User: The target is the RloB-like protein from Catellatospora coxensis.

Target sequence: MRRDDYDAAWAVCDVDSFSVTDAARVAREEGVALVWSNPCFEVWLTMHFDNCTAYVEDARRAEALLKRCLPHWDKANLRFGDFRNGVFEAARRAERLGPDPDNNPSSGVWRIIQAIKSTDADDFAQ

Starting binder: DALLRALRAALRAALRAEPFVDEDGSFRVVDASGRPPRGPLREINQYFLDARRALDPRPLKARIKVIPLGSLTDVARRYSQ

Expert: The structures and binding changes described here are all computational predictions, not observations.

User: What does p.Arg28Phe/p.Tyr47Ile do to the binder? Arg28 hydrogen-bonds to the backbone of target Asp5. Tyr47 sits among the target's Phe41, Leu45, Leu78 and Phe80, hydrogen-bonding to its Trp44 and His48.

Expert: The pair is predicted to be deleterious, so the starting design remains the parent. Phe28 rests on target Tyr6, while Ile47 reaches only target Leu78, Phe80 and Phe83. Losing tyrosine's reach and hydrogen bonds probably hurts, though neither substitution is isolated.

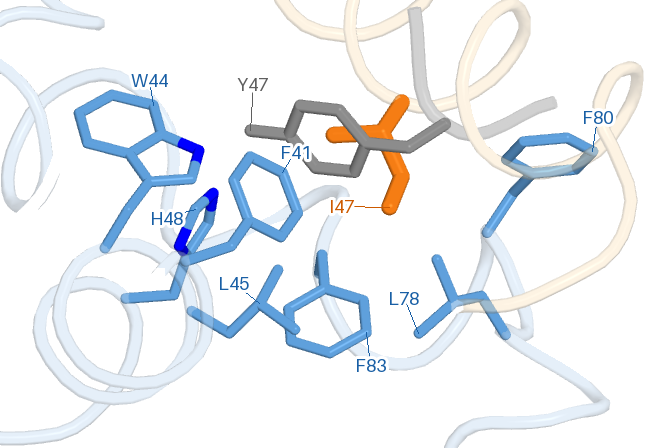
Binder p.Tyr47Ile near target Trp44, His48 and Phe80, with the old side chain gray, the new one orange and target residues blue. Only one of the repeated predictions is pictured each time, with dashes for its possible hydrogen bonds; the text follows the consensus of the predictions, so the two can differ.

User: And p.Asp56Ala/p.Lys61Asp? These loop residues only graze the target, Asp56 at Ile116 and Lys117, Lys61 at Asp7 and Asp120.

Expert: This is predicted to be neutral, and the parent stays. Both replacements also just skim the surface, so there was probably little to lose.

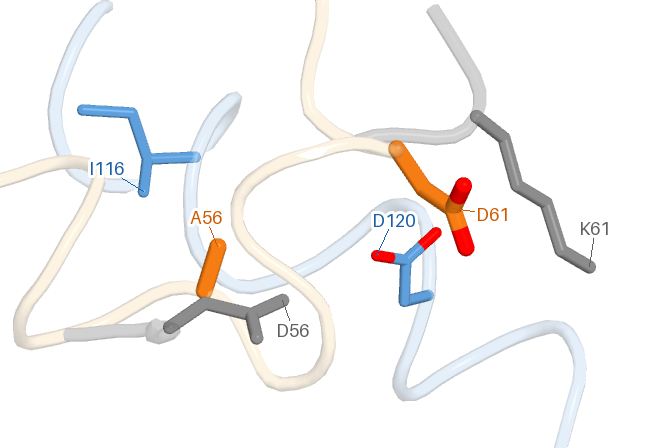
Binder p.Asp56Ala/p.Lys61Asp near target Ile116 and Asp120, with the old binder overlaid on the new pose.

User: What about p.Glu43Asp/p.Tyr47Arg/p.Ala54Glu? Glu43 lies along target Ala76, Asn77 and Leu78, Tyr47 fills its pocket, and Ala54 touches target Phe80.

Expert: The variant is expected to be a weaker binder and is dropped. Arg47 keeps only target Phe80, Asp43 meets target Leu78 and Phe80, and Glu54 meets target Phe88. Binder Phe48 also loses target Val12 and Phe41. New charges probably suit this greasy surface poorly.

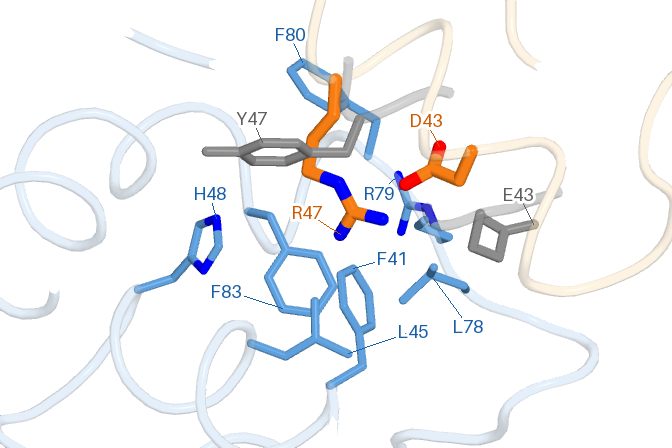
Binder p.Glu43Asp/p.Tyr47Arg near target Phe41, Leu78 and Phe80, with the old binder overlaid on the new pose.

User: How does p.Ala62Lys fare? Ala62 brushes target Asp7.

Expert: It is computed to make no real difference and is not kept. Lys62 reaches target Asp122 without forming a salt bridge, while binder Arg52 loses target Ile116.

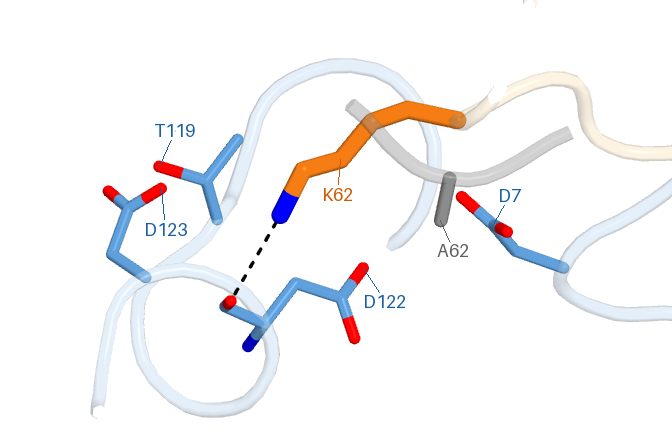
Binder p.Ala62Lys near target Asp7 and Asp122.

User: Next is p.Leu3Ala/p.Leu69Phe. Leu3 touches target Phe18, and Leu69 lies on target Ala11, pairing backbones with Val12.

Expert: Both together are predicted to be tolerated, leaving the parent unchanged. Ala3 still meets target Phe18, now joined by binder Leu4 and Leu7, which may compensate for its size. Phe69 keeps the pairing and adds target Cys13.

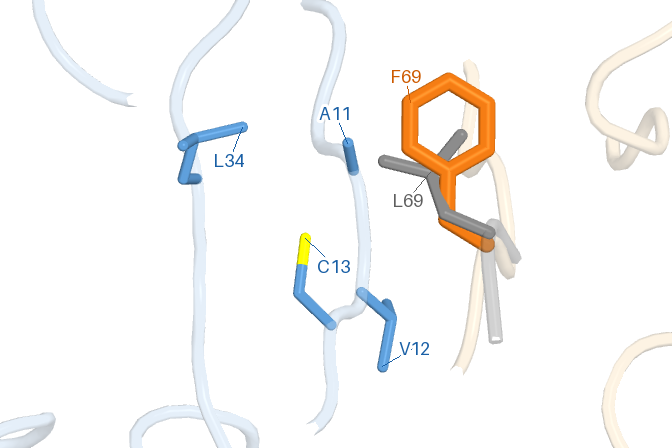
Binder p.Leu69Phe near target Ala11, Val12 and Cys13.

User: And p.Lys65Gly/p.Leu72Val? Lys65 touches target Tyr6 and Ala9 and pairs backbones with Ala8 and Trp10. Leu72 nestles against target Cys13, Phe18 and Trp36.

Expert: The predicted effect is neutral, so the parent stands. Gly65 loses the side-chain contacts but keeps the pairing, suggesting that the backbone matters most there. Val72, smaller but still hydrophobic, retains leucine's partners.

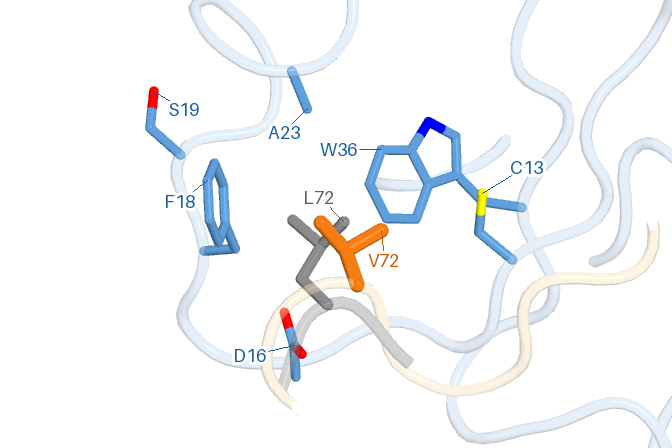
Binder p.Leu72Val near target Cys13, Phe18 and Trp36.

User: What of p.Asp56Val? Asp56 is at the fringe of target Ile116 and Lys117.

Expert: This is predicted to be beneficial and becomes the parent. Val56 settles against target Ile116 and Asp120, and binder Arg58 gains a salt bridge to Asp120. Alanine, in a neutral pair, also removed the charge, so valine's extra hydrophobic bulk probably matters.

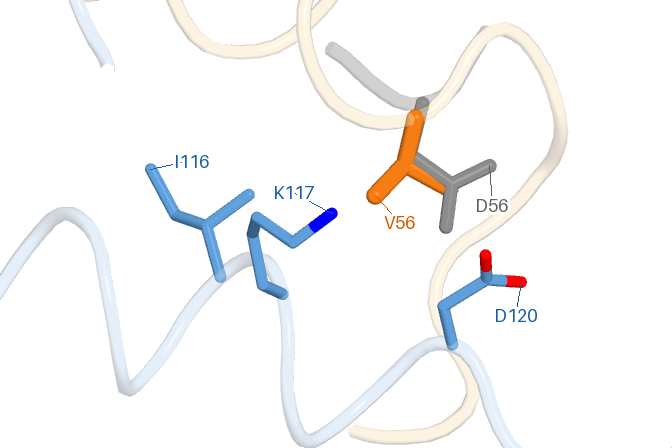
Binder p.Asp56Val near target Ile116, Lys117 and Asp120.

User: Now p.Leu3Arg/p.Glu43Gln/p.Arg52Lys? Leu3 contacts target Phe18, Glu43 hydrogen-bonds to the backbone of target Leu78, and Arg52 leans on target Ile116.

Expert: By the model, this variant is more likely to bind, and all three substitutions carry forward. Arg3 and Lys52 keep their predecessors' partners. Gln43 hydrogen-bonds to target Glu42 and Trp73, and binder Arg42 gains a bond to the backbone of target Ala76. An uncharged amide may sit more easily beside an acid, but no single substitution can be credited.

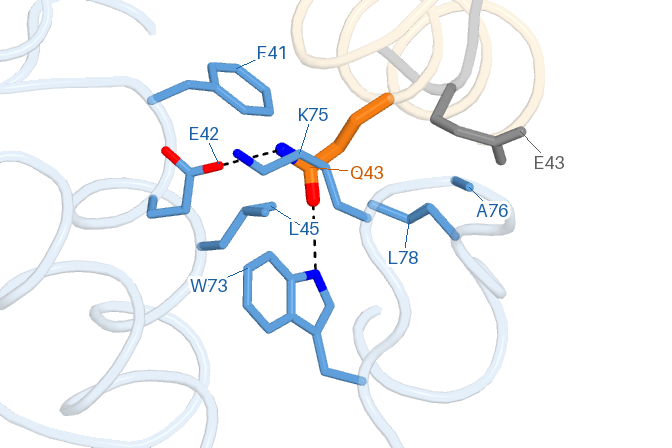
Binder p.Glu43Gln near target Glu42, Trp73 and Leu78.

User: What about p.Ala62Lys/p.Pro68Val? Ala62 now rests on target Asp7 and Thr119, and Pro68 hardly reaches target Val12.

Expert: The combination is computed to be favorable and is the new parent. Both new residues touch the target only lightly, so their contacts don't explain it. Valine may suit the binder's strand better than proline, although Lys62 alone was neutral only in an earlier parent.

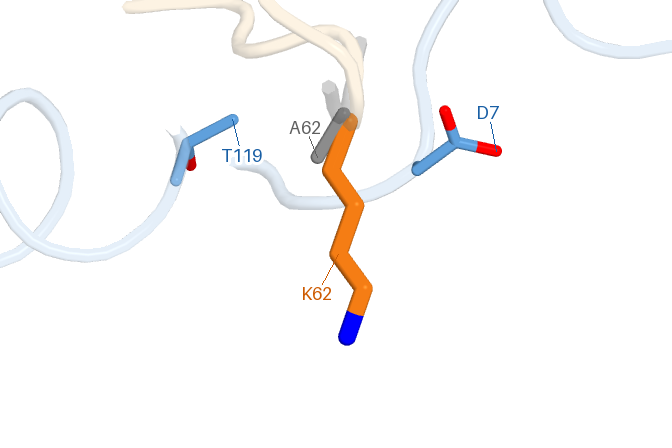
Binder p.Ala62Lys near target Asp7 and Thr119.

User: And p.Val66Met? Val66 sits against target Ile112.

Expert: It is predicted to be neutral, so valine stays. Met66 additionally reaches target Val12, but the shorter side chain apparently suffices.

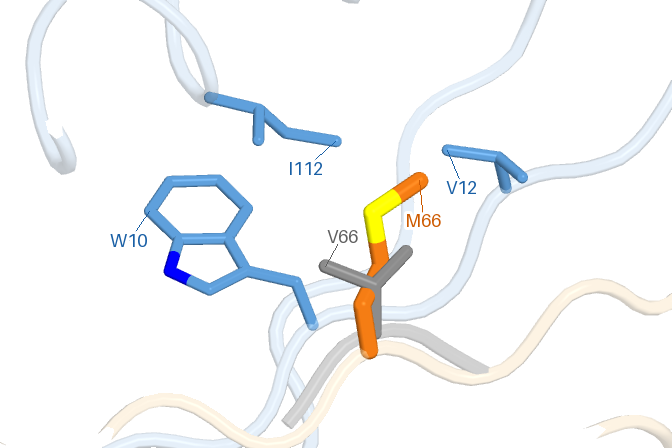
Binder p.Val66Met near target Val12 and Ile112.

User: How about p.Arg3Leu/p.Val21Glu/p.Gln43Glu? Arg3 lies on target Phe18, Val21 has no lasting contact, and Gln43 bonds to target Glu42 and Trp73.

Expert: The model expects similar binding, and the parent is retained. Leu3 keeps target Phe18, and Glu21 stays off the interface. Glu43 still bonds to target Trp73 despite the like charge of nearby Glu42. These reversions cast doubt on Arg3 or Gln43 as the source of the earlier gain.

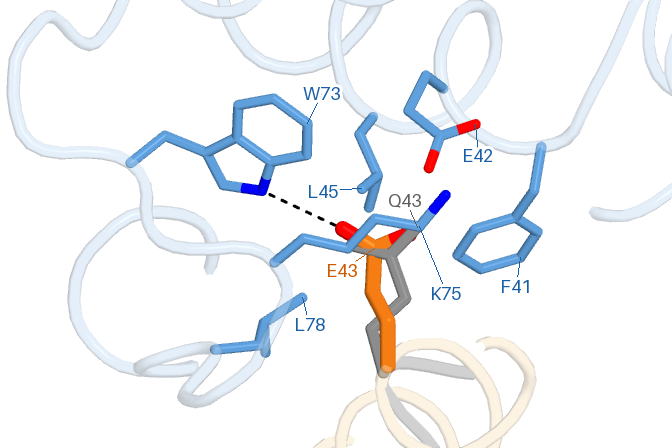
Binder p.Gln43Glu near target Glu42 and Trp73.

User: What does p.Arg3Phe/p.Glu18Tyr do? Arg3 touches target Phe18, while binder Glu18 makes no consistent contact.

Expert: These are predicted to be tolerated but are not adopted. Phe3 meets the same ring, and Tyr18 picks up target Asp5. Binder position 3 seems indifferent to side-chain type.

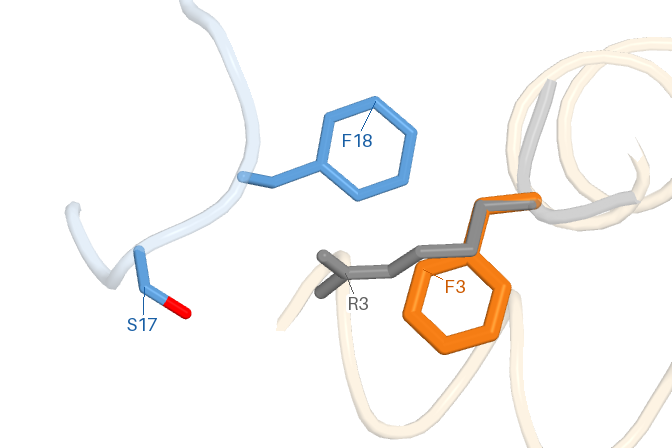
Binder p.Arg3Phe near target Ser17 and Phe18.

User: Then p.Arg42Leu/p.Tyr47Glu/p.Ile67Val? Arg42 bonds to the backbone of target Ala76, Tyr47 to target Trp44 and His48, and Ile67 pairs backbones with target Trp10 and Val12.

Expert: This set is predicted to be damaging and is discarded. Val67 preserves the pairing, but Leu42 loses contact, Glu47 touches only target Leu45 and Phe83, and binder Gln43 loses its hydrogen bonds. An acid in the largely hydrophobic pocket is a likely cause, though not isolated.

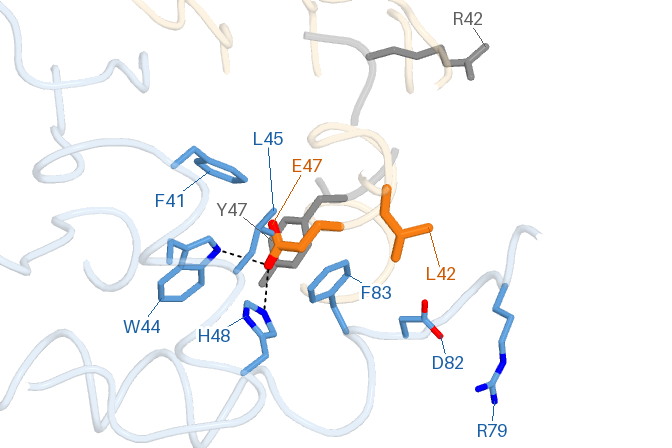
Binder p.Arg42Leu/p.Tyr47Glu near target Trp44, Leu45, His48 and Phe83.

User: And p.Arg8Lys? Arg8 touches target Val26 and forms salt bridges with Glu29 and Glu30, near the like-charged Arg25.

Expert: The prediction is neutral, and arginine stays. Lys8 keeps target Val26 and the Glu30 bridge. It loses the Glu29 bridge but also the closeness to Arg25, changes that may cancel.

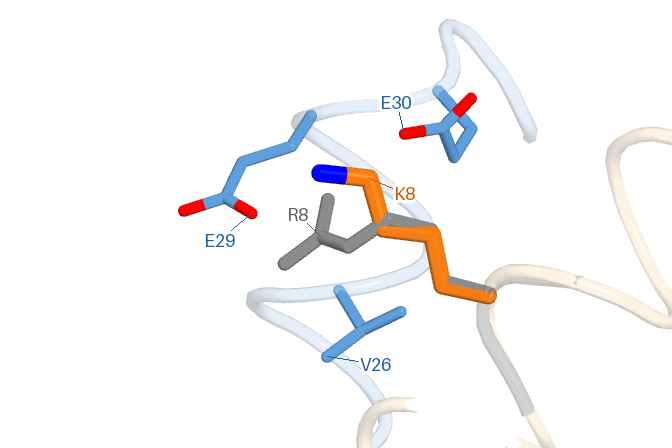
Binder p.Arg8Lys near target Val26, Glu29 and Glu30.

User: What about p.Arg42Gly/p.Arg58Met/p.Leu60Pro? Arg42 bonds to target Ala76, Arg58 bridges to target Asp120, and Leu60 skims target Ile116 and Thr119.

Expert: The model finds this variant less likely to bind, so the parent holds. None of the replacements keeps a stable contact, and binder Leu55 loses target Ile113. The missing arginine bonds may be responsible, or glycine and proline may unsettle the helix and loop.

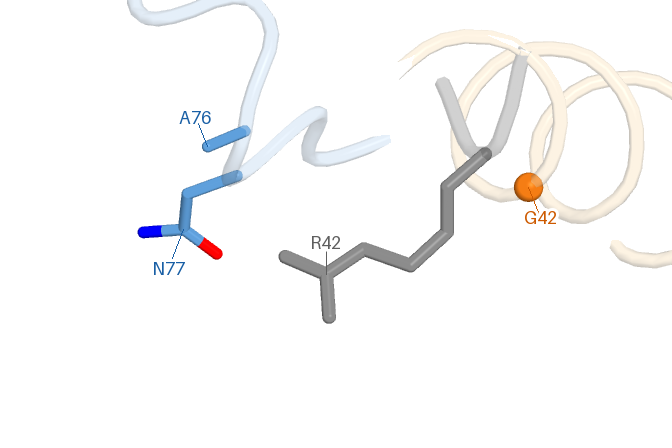
Binder p.Arg42Gly near target Ala76 and Asn77.

User: And p.Gln43Ala/p.Lys61Glu? Gln43 bonds to target Glu42 and Trp73, and Lys61 forms a salt bridge with target Asp123.

Expert: The pair is computed to be neutral and is not kept. Ala43 touches only target Leu78, and Glu61 loses the bridge. Those polar bonds seem dispensable, perhaps because water can replace them.

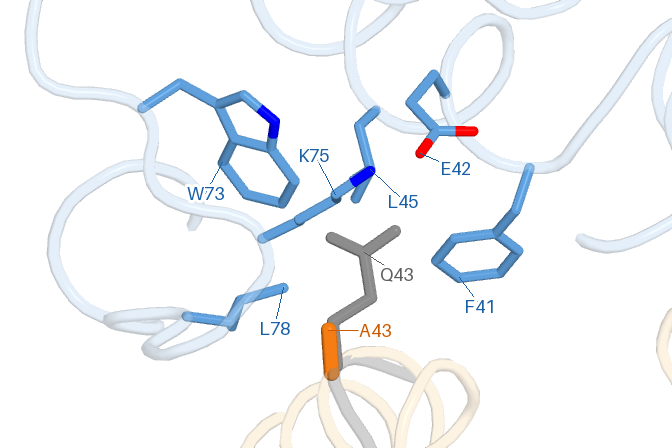
Binder p.Gln43Ala near target Glu42, Trp73 and Leu78.

User: What does p.Leu72Tyr do? Leu72 tucks against target Cys13 and Phe18, its backbone bonding to Asp16.

Expert: It is computed to be unfavorable, and leucine stays. Tyr72 keeps only the backbone bond, and binder Arg3, Leu4 and Leu7 all lose target Phe18. Since valine was tolerated, tyrosine is probably too bulky here.

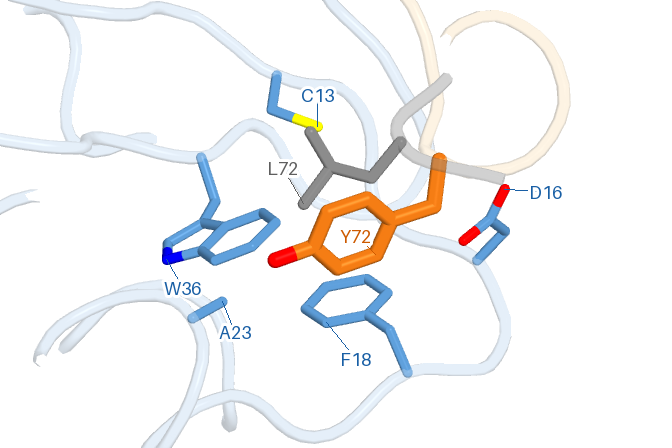
Binder p.Leu72Tyr near target Cys13, Asp16 and Phe18.

User: Which design is best overall?

Expert: The one carrying p.Leu3Arg/p.Glu43Gln/p.Arg52Lys/p.Asp56Val/p.Ala62Lys/p.Pro68Val, which is expected to be a far stronger binder than the start.

Final binder: DARLRALRAALRAALRAEPFVDEDGSFRVVDASGRPPRGPLRQINQYFLDAKRALVPRPLKKRIKVIVLGSLTDVARRYSQ

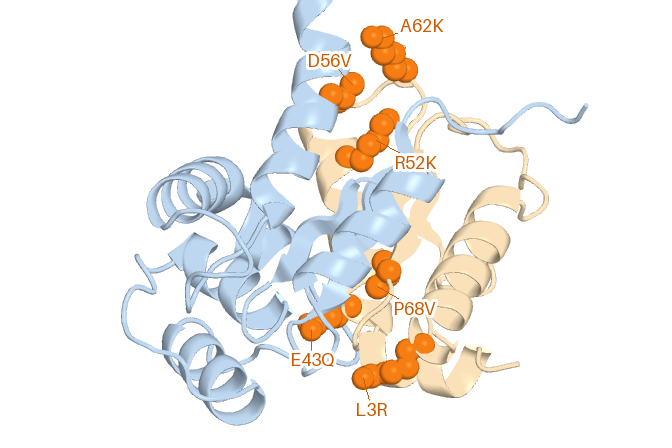
The final complex, with the target pale blue, the binder pale orange and side chains that differ from the start as orange spheres.

User: What does this target want from a binder?

Expert: The predictions favor tyrosine at binder position 47, bonding to target Trp44 and His48, with hydrophobic Phe48, Leu55 and Val56 covering the surface around target Ile112 and Ile116. They favor a modest aliphatic side chain at binder position 72, beside target Cys13 and Phe18.

The best model also pairs binder residues 63 to 70 with the target's strand through backbone bonds. The binder's first helix lays leucines on target Phe18 to Val32 and offers positive charges to Glu30. Binder Arg42 and Arg58 may be worth keeping, while positions 3, 43 and 61 appear permissive.

The predictions argue against a bulky ring at binder position 72 and, from combined substitutions only, against isoleucine or a charge at 47 and against pairing glycine at 42 with proline at 60.